# Designing a minibinder for the ATP synthase delta subunit

The target is the delta subunit of chloroplast ATP synthase from Cyanidium caldarium. The site is a mostly helical surface, with adjoining loops, where hydrophobic side chains lie among lysines and other polar residues.

Target sequence: MILLLTNSKIIYPYSEALFSIAKDQEKFEVIKNDMELFVTFTKNLNGFKKFLETPLINKNKKIKVVKDVFSKILNSTTLNFISILINKNRIMFVSNISEKYNQLVLKDKSVKLVKIACARQLSEKQAQALSEVLKHKFKCLSVKLIFNIEPELIAGFKIFIESQVIDVSLQGELKEFEWYLTK

The starting binder has 91 residues and meets the site with two helices: MSKKEKKIKKLEKKIEEQADELIKVIGKKAAKSAREITKIRADADSSDSSSSSSSKTKKKAIKILMKFLKKAFDKFEESLDIIEDMEEEIN

Structure prediction before any mutation:
């Protein structure tokens, strides 16, 4: 039951919501594996799939069963998301949502957007070196650096990547900066 | 109301009762399986086994759970299929 409008009105918004939560929590792989496992259960167990999809069963009972089966197997974020799908009568799209989520994660991993707040402009050599260190640290194909000059930073800089902040402007030692970059 | 429609309503009530029974059965089994998985993780942490050994044990536990759930939902699936067939005949 996949229509082009279903992708834009149901699958994409829910997939983007899951992606956003996973990005904020830095749990892309955990949530990927959890969603794939749950989808495997729905595909291999037709009775379970029908139980989740039928309007004849109270939503709270469906959620109770899912939590009883999966609470020790799936991350709580994934369980909460599945509960939302059940409450919104969207559980029949869980497989498509999982596939779209995986696509969003792959797209995100190809290019990383990095904001640099620094007291003064970095040289081209400094910017290139920083870019290479960040590419290695985050294991991505490329890095886009966006520089903001903030004179309030008396010395050093702050690096903003996704939901992380690396702050070496407030008496950060080179050793602590190297620690963050080598994690 | 037709005789078929009254039978469908009785089956719908039976579906709710089957769902309540499923919740009981799954709750008991899920608690037992969770204790078993917790024990397996504790044993793997104390052993010199690699993560691949822990992964094989988890896959086995999941396979057992799937087999249990297939049996648990068989009766529910049959009842729902009957209702769907009867609704198609009415329409």
């Amino acid at each position: 039951m996949i229509l082009l409008l279903t992708n834009s009105k149901i699958i994409y918004p829910y997939s983007e919501a899951l992606f956003s939560i996973a990005k904020d929590q830095e749990k892309f792989e955990v949530i990927k594996n959890d969603m794939e496992l749950f989808v495997t259960f729905t595909k291999n167990l037709n009775g379970f799939k029908k139980f989740l999809e039928t309007p004849l069963i109270n939503k709270n009972k469906k959620i109770k069963v899912v939590k009883d089966v999966f609470s020790k197997i799936l991350n709580s974020t994934t369980l909460n998301f599945i509960s939302i799908l059940i409450n919104k009568n969207r559980i029949m799209f869980v497989s498509n949502i999982s596939e779209k989520y995986n696509q969003l994660v792959l797209k995100d991993k190809s290019v990383k957007l990095v904001k640099i707040a620094c007291a003064r402009q970095l040289s081209e050599k400094q910017a290139q070196a920083l870019s290479e260190v960040l590419k290695h640290k985050f294991k991505c194909l490329s890095v886009k650096l966006i520089f903001n000059i903030e004179p309030e930073l008396i010395a050093g800089f702050k690096i903003f990547i996704e939901s992380q902040v690396i702050d070496v402007s407030l008496q950060g030692e080179l050793k602590e900066f190297e620690w963050y970059l080598t994690k | 109301m037709s005789k078929k429609e009254k039978k469908i309503k009785k089956l719908e009530k039976k579906i709710e009762e089957q769902a309540d029974e499923l919740i009981k059965v799954i709750g008991k089994k899920a608690a037992k399986s969770a204790r078993e998985i917790t024990k397996i993780r504790a044993d793997a942490d104390s052993s010199d086994s690699s993560s691949s050994s822990s992964s094989k044990t988890k896959k086995k536990a999941i396979k057992i759970l799937m087999k249990f759930l297939k049996k648990a939902f068989d009766k529910f699936e049959e009842s729902l299929d009957i209702i769907e067939d009867m609704e198609e005949e009415i329409n």

All structures here are computed, so every effect on binding is a prediction rather than a measurement. Mutations always refer to the binder. Each design is built on and compared with the baseline, the best design so far.

## The hydrophobic face and its rim

Is the binder predicted to bind better with A19E/D81A? No, much worse. In the baseline, binder Ala19 on helix 1 rests against target Ile57, and binder Asp81 on helix 2 forms a salt bridge with target Lys50. The mutant has no reliable modeled pose. Placing a charge against a hydrophobic side chain and removing a salt bridge could each contribute.

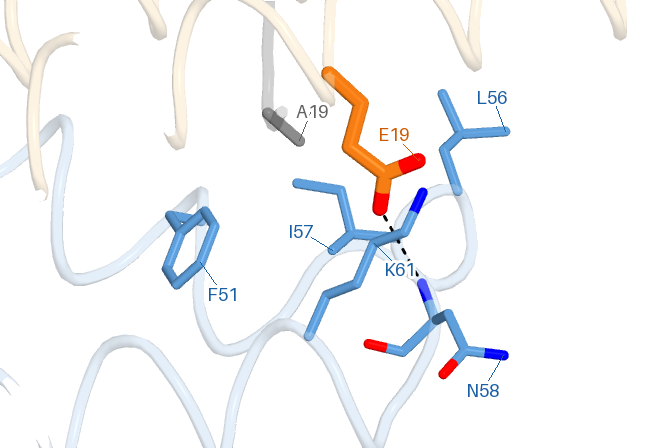
A19E near target Phe51, Ile57 and Lys61, with the old side chain in gray, the new one in orange and target residues in blue. These views use one predicted model apiece and draw its polar contacts as dashes; the text goes by what most predictions agree on, which may be fewer bonds.

What does I62F/L69F/L80F do to predicted affinity? It lowers it sharply. Along helix 2, the original side chains contact target Leu37 and Phe41 (from Ile62), Phe41, Leu45 and Val69 (from Leu69), and Lys50 and Thr54 (from Leu80). No convincing pose remains. This particular combination of rings may be hard to accommodate, but no single position can be blamed.

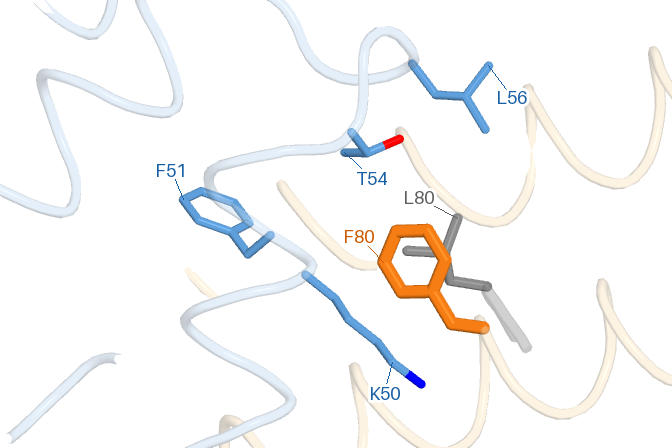
L80F beside target Lys50, Phe51, Thr54 and Leu56.

Does the I37V/L69M/F73W design lose predicted affinity? Yes, a great deal. Binder position 37 gives up a marginal contact with target Ile73. Binder Met69 and Trp73 keep their predecessors' partners and add target Phe48 and Val65, respectively. Binder Glu77 trades a hydrogen bond to the target's Gly47 backbone for a salt bridge with Lys50. These contacts do not explain the loss: touching more residues need not mean fitting better.

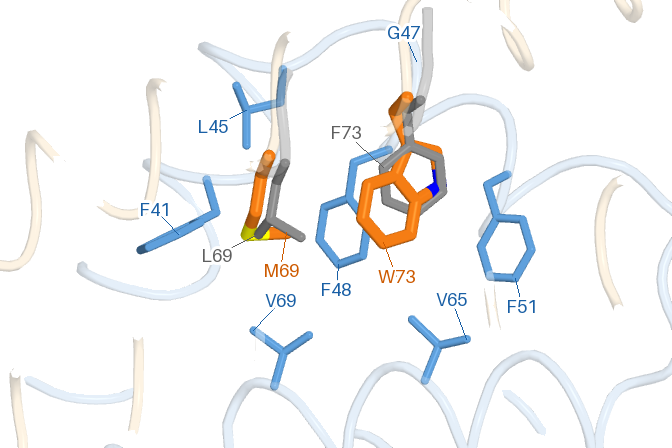
F73W and L69M among target Phe41, Leu45, Phe48, Phe51, Val65 and Val69.

Does M66G/F76Y undermine the baseline's predicted binding? Yes, severely, and the pose becomes uncertain. Binder Met66 normally covers target Thr40 and Phe41, while binder Phe76 lies against target Phe51 and Ile57. Glycine removes a side chain and tends to destabilize helices, and tyrosine brings a hydroxyl to a nonpolar contact. Either could be costly.

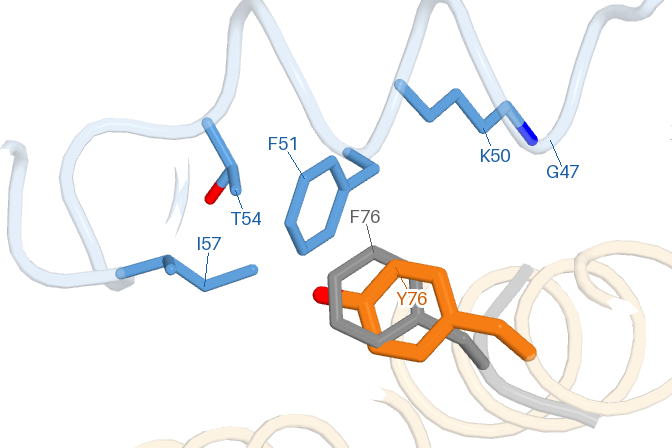
F76Y near target Phe51, Thr54 and Ile57.

Does R41E/K58P/F73I improve predicted binding? No, it is far weaker. Binder positions 41 and 58 lose glancing contacts with target Lys72 and Ile73. The isoleucine at binder position 73 still reaches target Gly47, Phe48 and Phe51, but may fill that space less well than a flat ring. Proline could also distort helix 2.

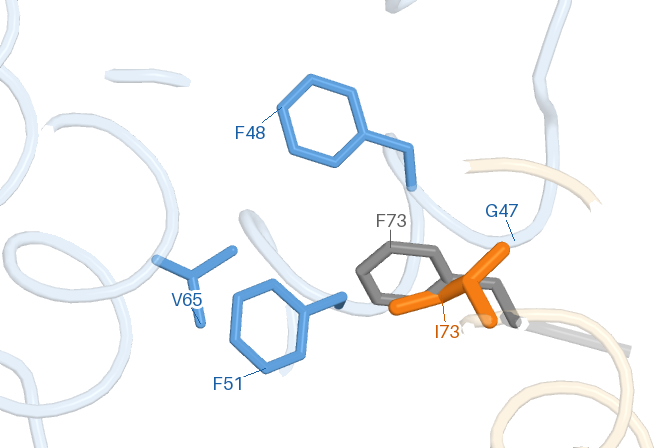
F73I against target Gly47, Phe48, Phe51 and Val65.

## The lysine edges and the Phe41 patch

How does I23V/T38D affect predicted affinity? It raises it. Binder Val23 keeps isoleucine's contacts with target Lys61 and Lys64. Binder Thr38 had no stable partner, whereas Asp38 forms a salt bridge with target Lys72. That charge pair is a plausible source of the gain, though the mutations are not tested separately and nearby packing also shifts. This design becomes the baseline.

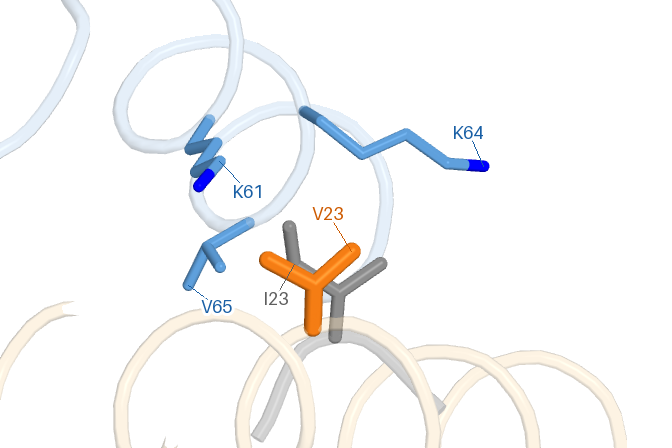
I23V beside target Lys61, Lys64 and Val65.

Is predicted affinity lost with F76T/L80I? Yes, by a wide margin. Binder Ile80 retains leucine's contacts with target Lys50 and Thr54. Binder Thr76 touches target Gly47 and Phe51, where phenylalanine touched Phe51 and Ile57. A small polar side chain probably covers this hydrophobic surface poorly, and both new residues are beta-branched, which helices tend to disfavor.

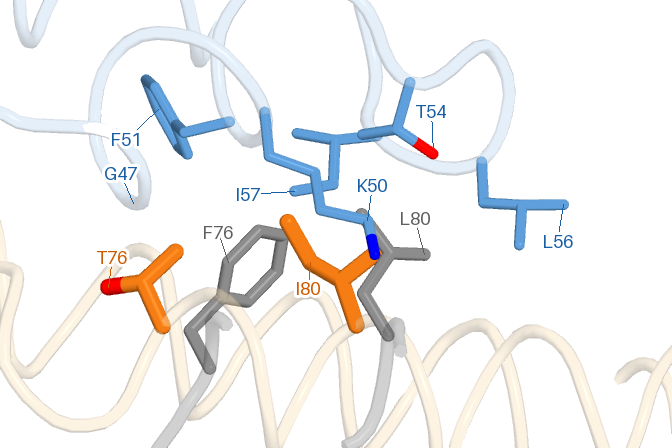
L80I and F76T near target Gly47, Lys50, Phe51, Thr54 and Ile57.

Does K56E/I62Y/L69F undercut the baseline's predicted binding? No, it builds on it. Binder Tyr62 keeps target Leu37 and Phe41, exchanges Ile73 for Thr40, and hydrogen-bonds to Asn44. Tyrosine seems suited to this boundary between nonpolar and polar surface. Binder Phe69 touches only target Val69, giving up Phe41 and Leu45, and binder position 56 stays out of contact. Binder Lys58 also gains a salt bridge with target Asp34.

The credit cannot be divided, but L69F, part of an earlier loss, is evidently acceptable in this setting. All three mutations join the baseline.

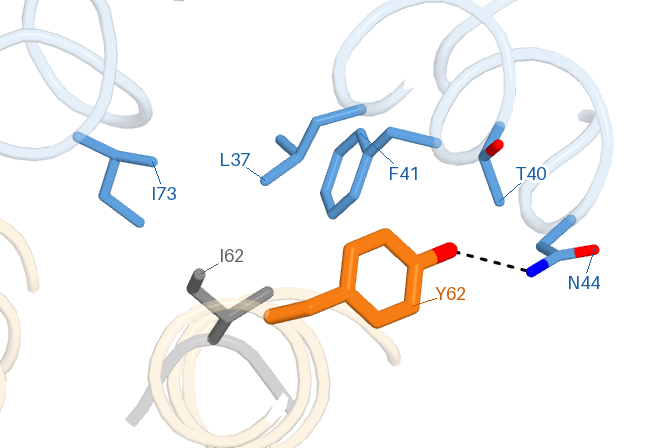
I62Y among target Leu37, Thr40, Phe41, Asn44 and Ile73.

## The outer contacts

Is binding expected to be better with K58R/L80Y? No, about the same. Binder Arg58 touches target Asn33, giving up lysine's salt bridge with Asp34 and hydrogen bond to the Ile73 backbone. Binder Tyr80 keeps target Lys50 and adds packing and a hydrogen bond with Thr54. The changes may offset each other, or both may matter little.

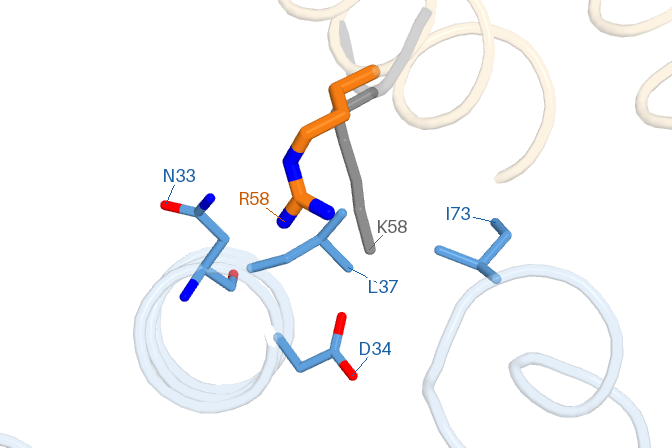
K58R near target Asn33, Asp34, Leu37 and Ile73.

What does I15V/I26V do to computed affinity? It leaves it essentially unchanged. On helix 1, Ile15 only grazes target Thr54 and Leu56, while Val15 settles against Leu56. Binder Val26 keeps the contact with target Val65. Slightly smaller hydrophobic side chains appear sufficient here.

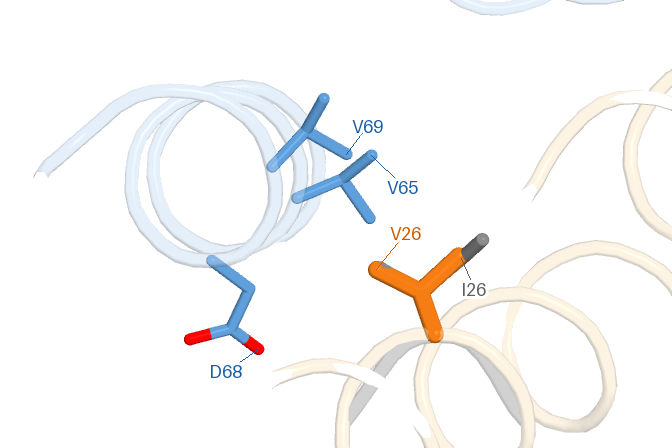
I26V beside target Val65, Asp68 and Val69.

Does the A34S/A61I design lose predicted affinity? No, it is preserved. Binder position 34 still touches target Lys72, and binder position 61 still touches target Ile73. Binder Lys58 loses its salt bridge with target Asp34, which suggests that this pair is dispensable.

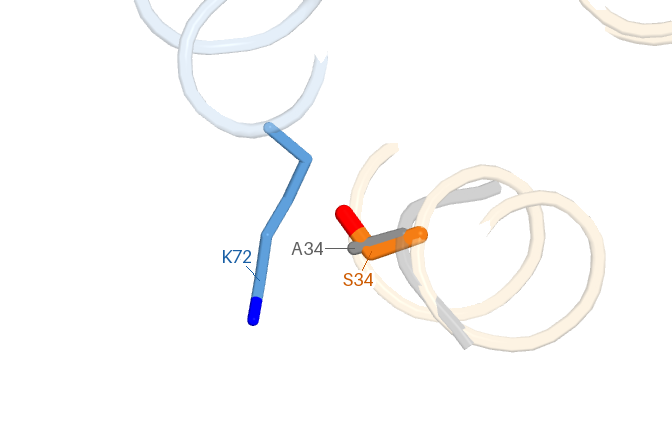
A34S next to target Lys72.

Does I37V/S54K/M86K undermine predicted binding? No, it keeps pace. Binder Val37 retains isoleucine's contacts with target Lys72 and Ile73, while binder positions 54 and 86 have no lasting target contact before or after. This makes I37V a less likely cause of the earlier loss with L69M/F73W.

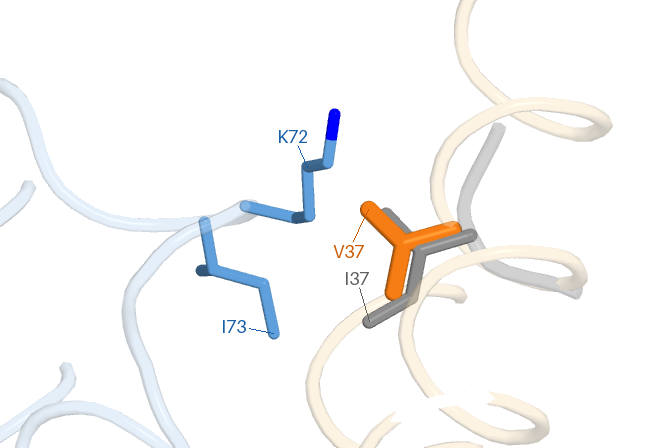
I37V against target Lys72 and Ile73.

Is the binder predicted to do better with R41E/A61K/Y62F? No, about the same. Binder position 41 loses its hydrogen bond to the target's Lys72 backbone, and binder position 61 leaves target Ile73. Binder Phe62 lets go of target Leu37 but lies against Thr40, Phe41 and Asn44, without tyrosine's hydrogen bond. The ring may therefore matter more than the hydroxyl.

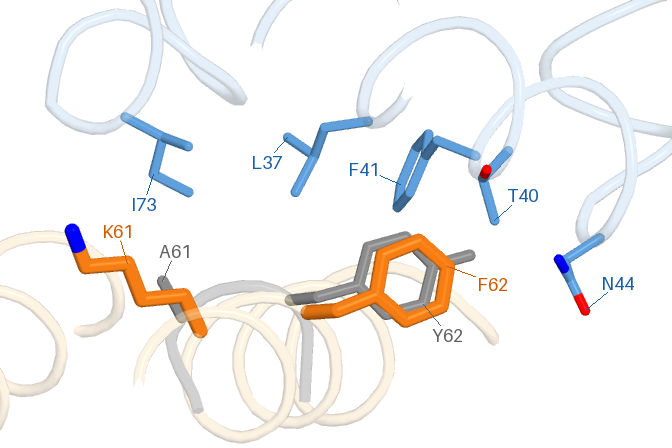
Y62F and A61K near target Leu37, Thr40, Phe41, Asn44 and Ile73.

## The surface around Phe41 and Phe48

What happens to predicted affinity with A19E/A61I/F73P? It falls steeply, and no dependable pose is found. In the baseline, binder Phe73 nestles among target Phe41, Gly47, Phe48, Val65 and Val69. Proline removes that ring and probably disrupts helix 2, while glutamate again replaces the alanine facing target Ile57. A61I, beside target Ile73, was tolerated earlier, so the other two are likelier causes.

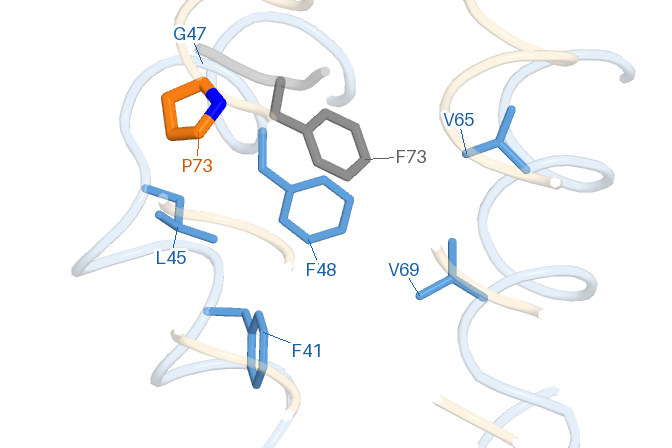
F73P among target Phe41, Gly47, Phe48, Val65 and Val69.

Does A34S/M66L cost any predicted affinity? No, it holds about steady. Binder Ser34 again stays against target Lys72. Binder Leu66 keeps target Leu45 but drops methionine's contact with Phe41. Leucine is hydrophobic and favors helices, which may explain why it is tolerated.

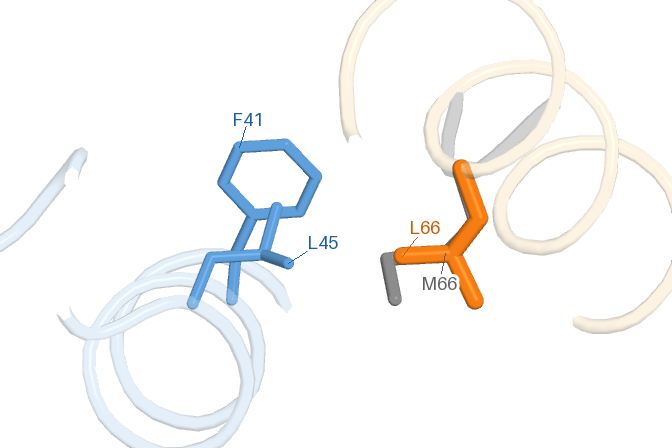
M66L beside target Phe41 and Leu45.

Does A61Q/F73H undermine the baseline's predicted binding? Yes, greatly. Binder Gln61 still touches target Ile73, but binder His73 holds none of phenylalanine's contacts. Since position 61 accepts quite different side chains, the likelier cause is a smaller, polar ring facing a hydrophobic pocket.

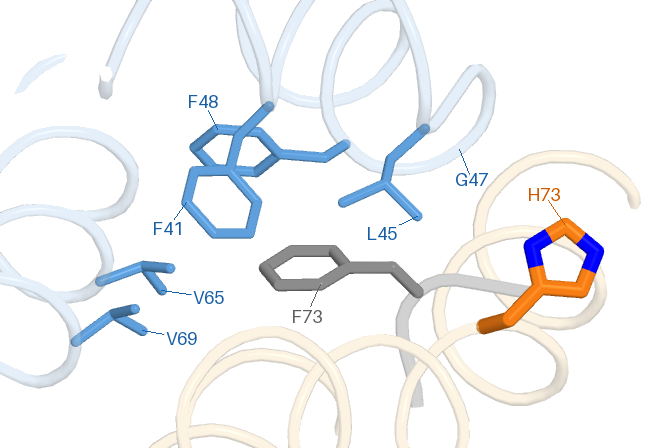
F73H near target Phe41, Gly47, Phe48, Val65 and Val69.

## What the target wants

The best design overall carries I23V/T38D/K56E/I62Y/L69F. It has a confidently modeled interface and is predicted to bind far better than the starting binder.

Final sequence: MSKKEKKIKKLEKKIEEQADELVKVIGKKAAKSAREIDKIRADADSSDSSSSSSSETKKKAYKILMKFFKKAFDKFEESLDIIEDMEEEIN

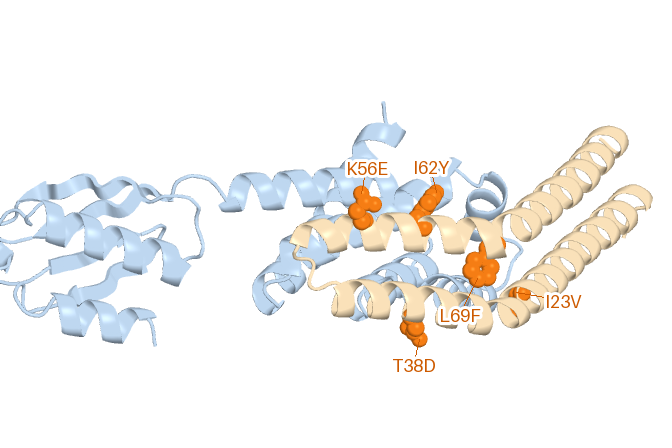
The final complex, with the target in pale blue, the binder in pale orange and side chains that differ from the start as orange spheres.

The predictions favor a hydrophobic core on binder helix 2, with Phe73 against target Phe41, Phe48, Val65 and Val69, and Phe76 against target Phe51. Every design replacing either ring fares much worse, although each carries other mutations too. The best design also places an aromatic ring at binder position 62, over target Thr40 and Phe41, and hydrophobic side chains at binder positions 65, 66 and 69.

On helix 1, they favor small Ala19 against target Ile57, a modest aliphatic residue at binder position 23, and Asp38 opposite target Lys72. Binder Asp20 and Asp81 keep their salt bridges with target Lys61 and Lys50. Binder positions 15, 26, 34, 37, 41 and 61 allow some variation.

The predictions argue against a charge at binder position 19, polar replacements for the two core phenylalanines, and glycine or proline within helix 2.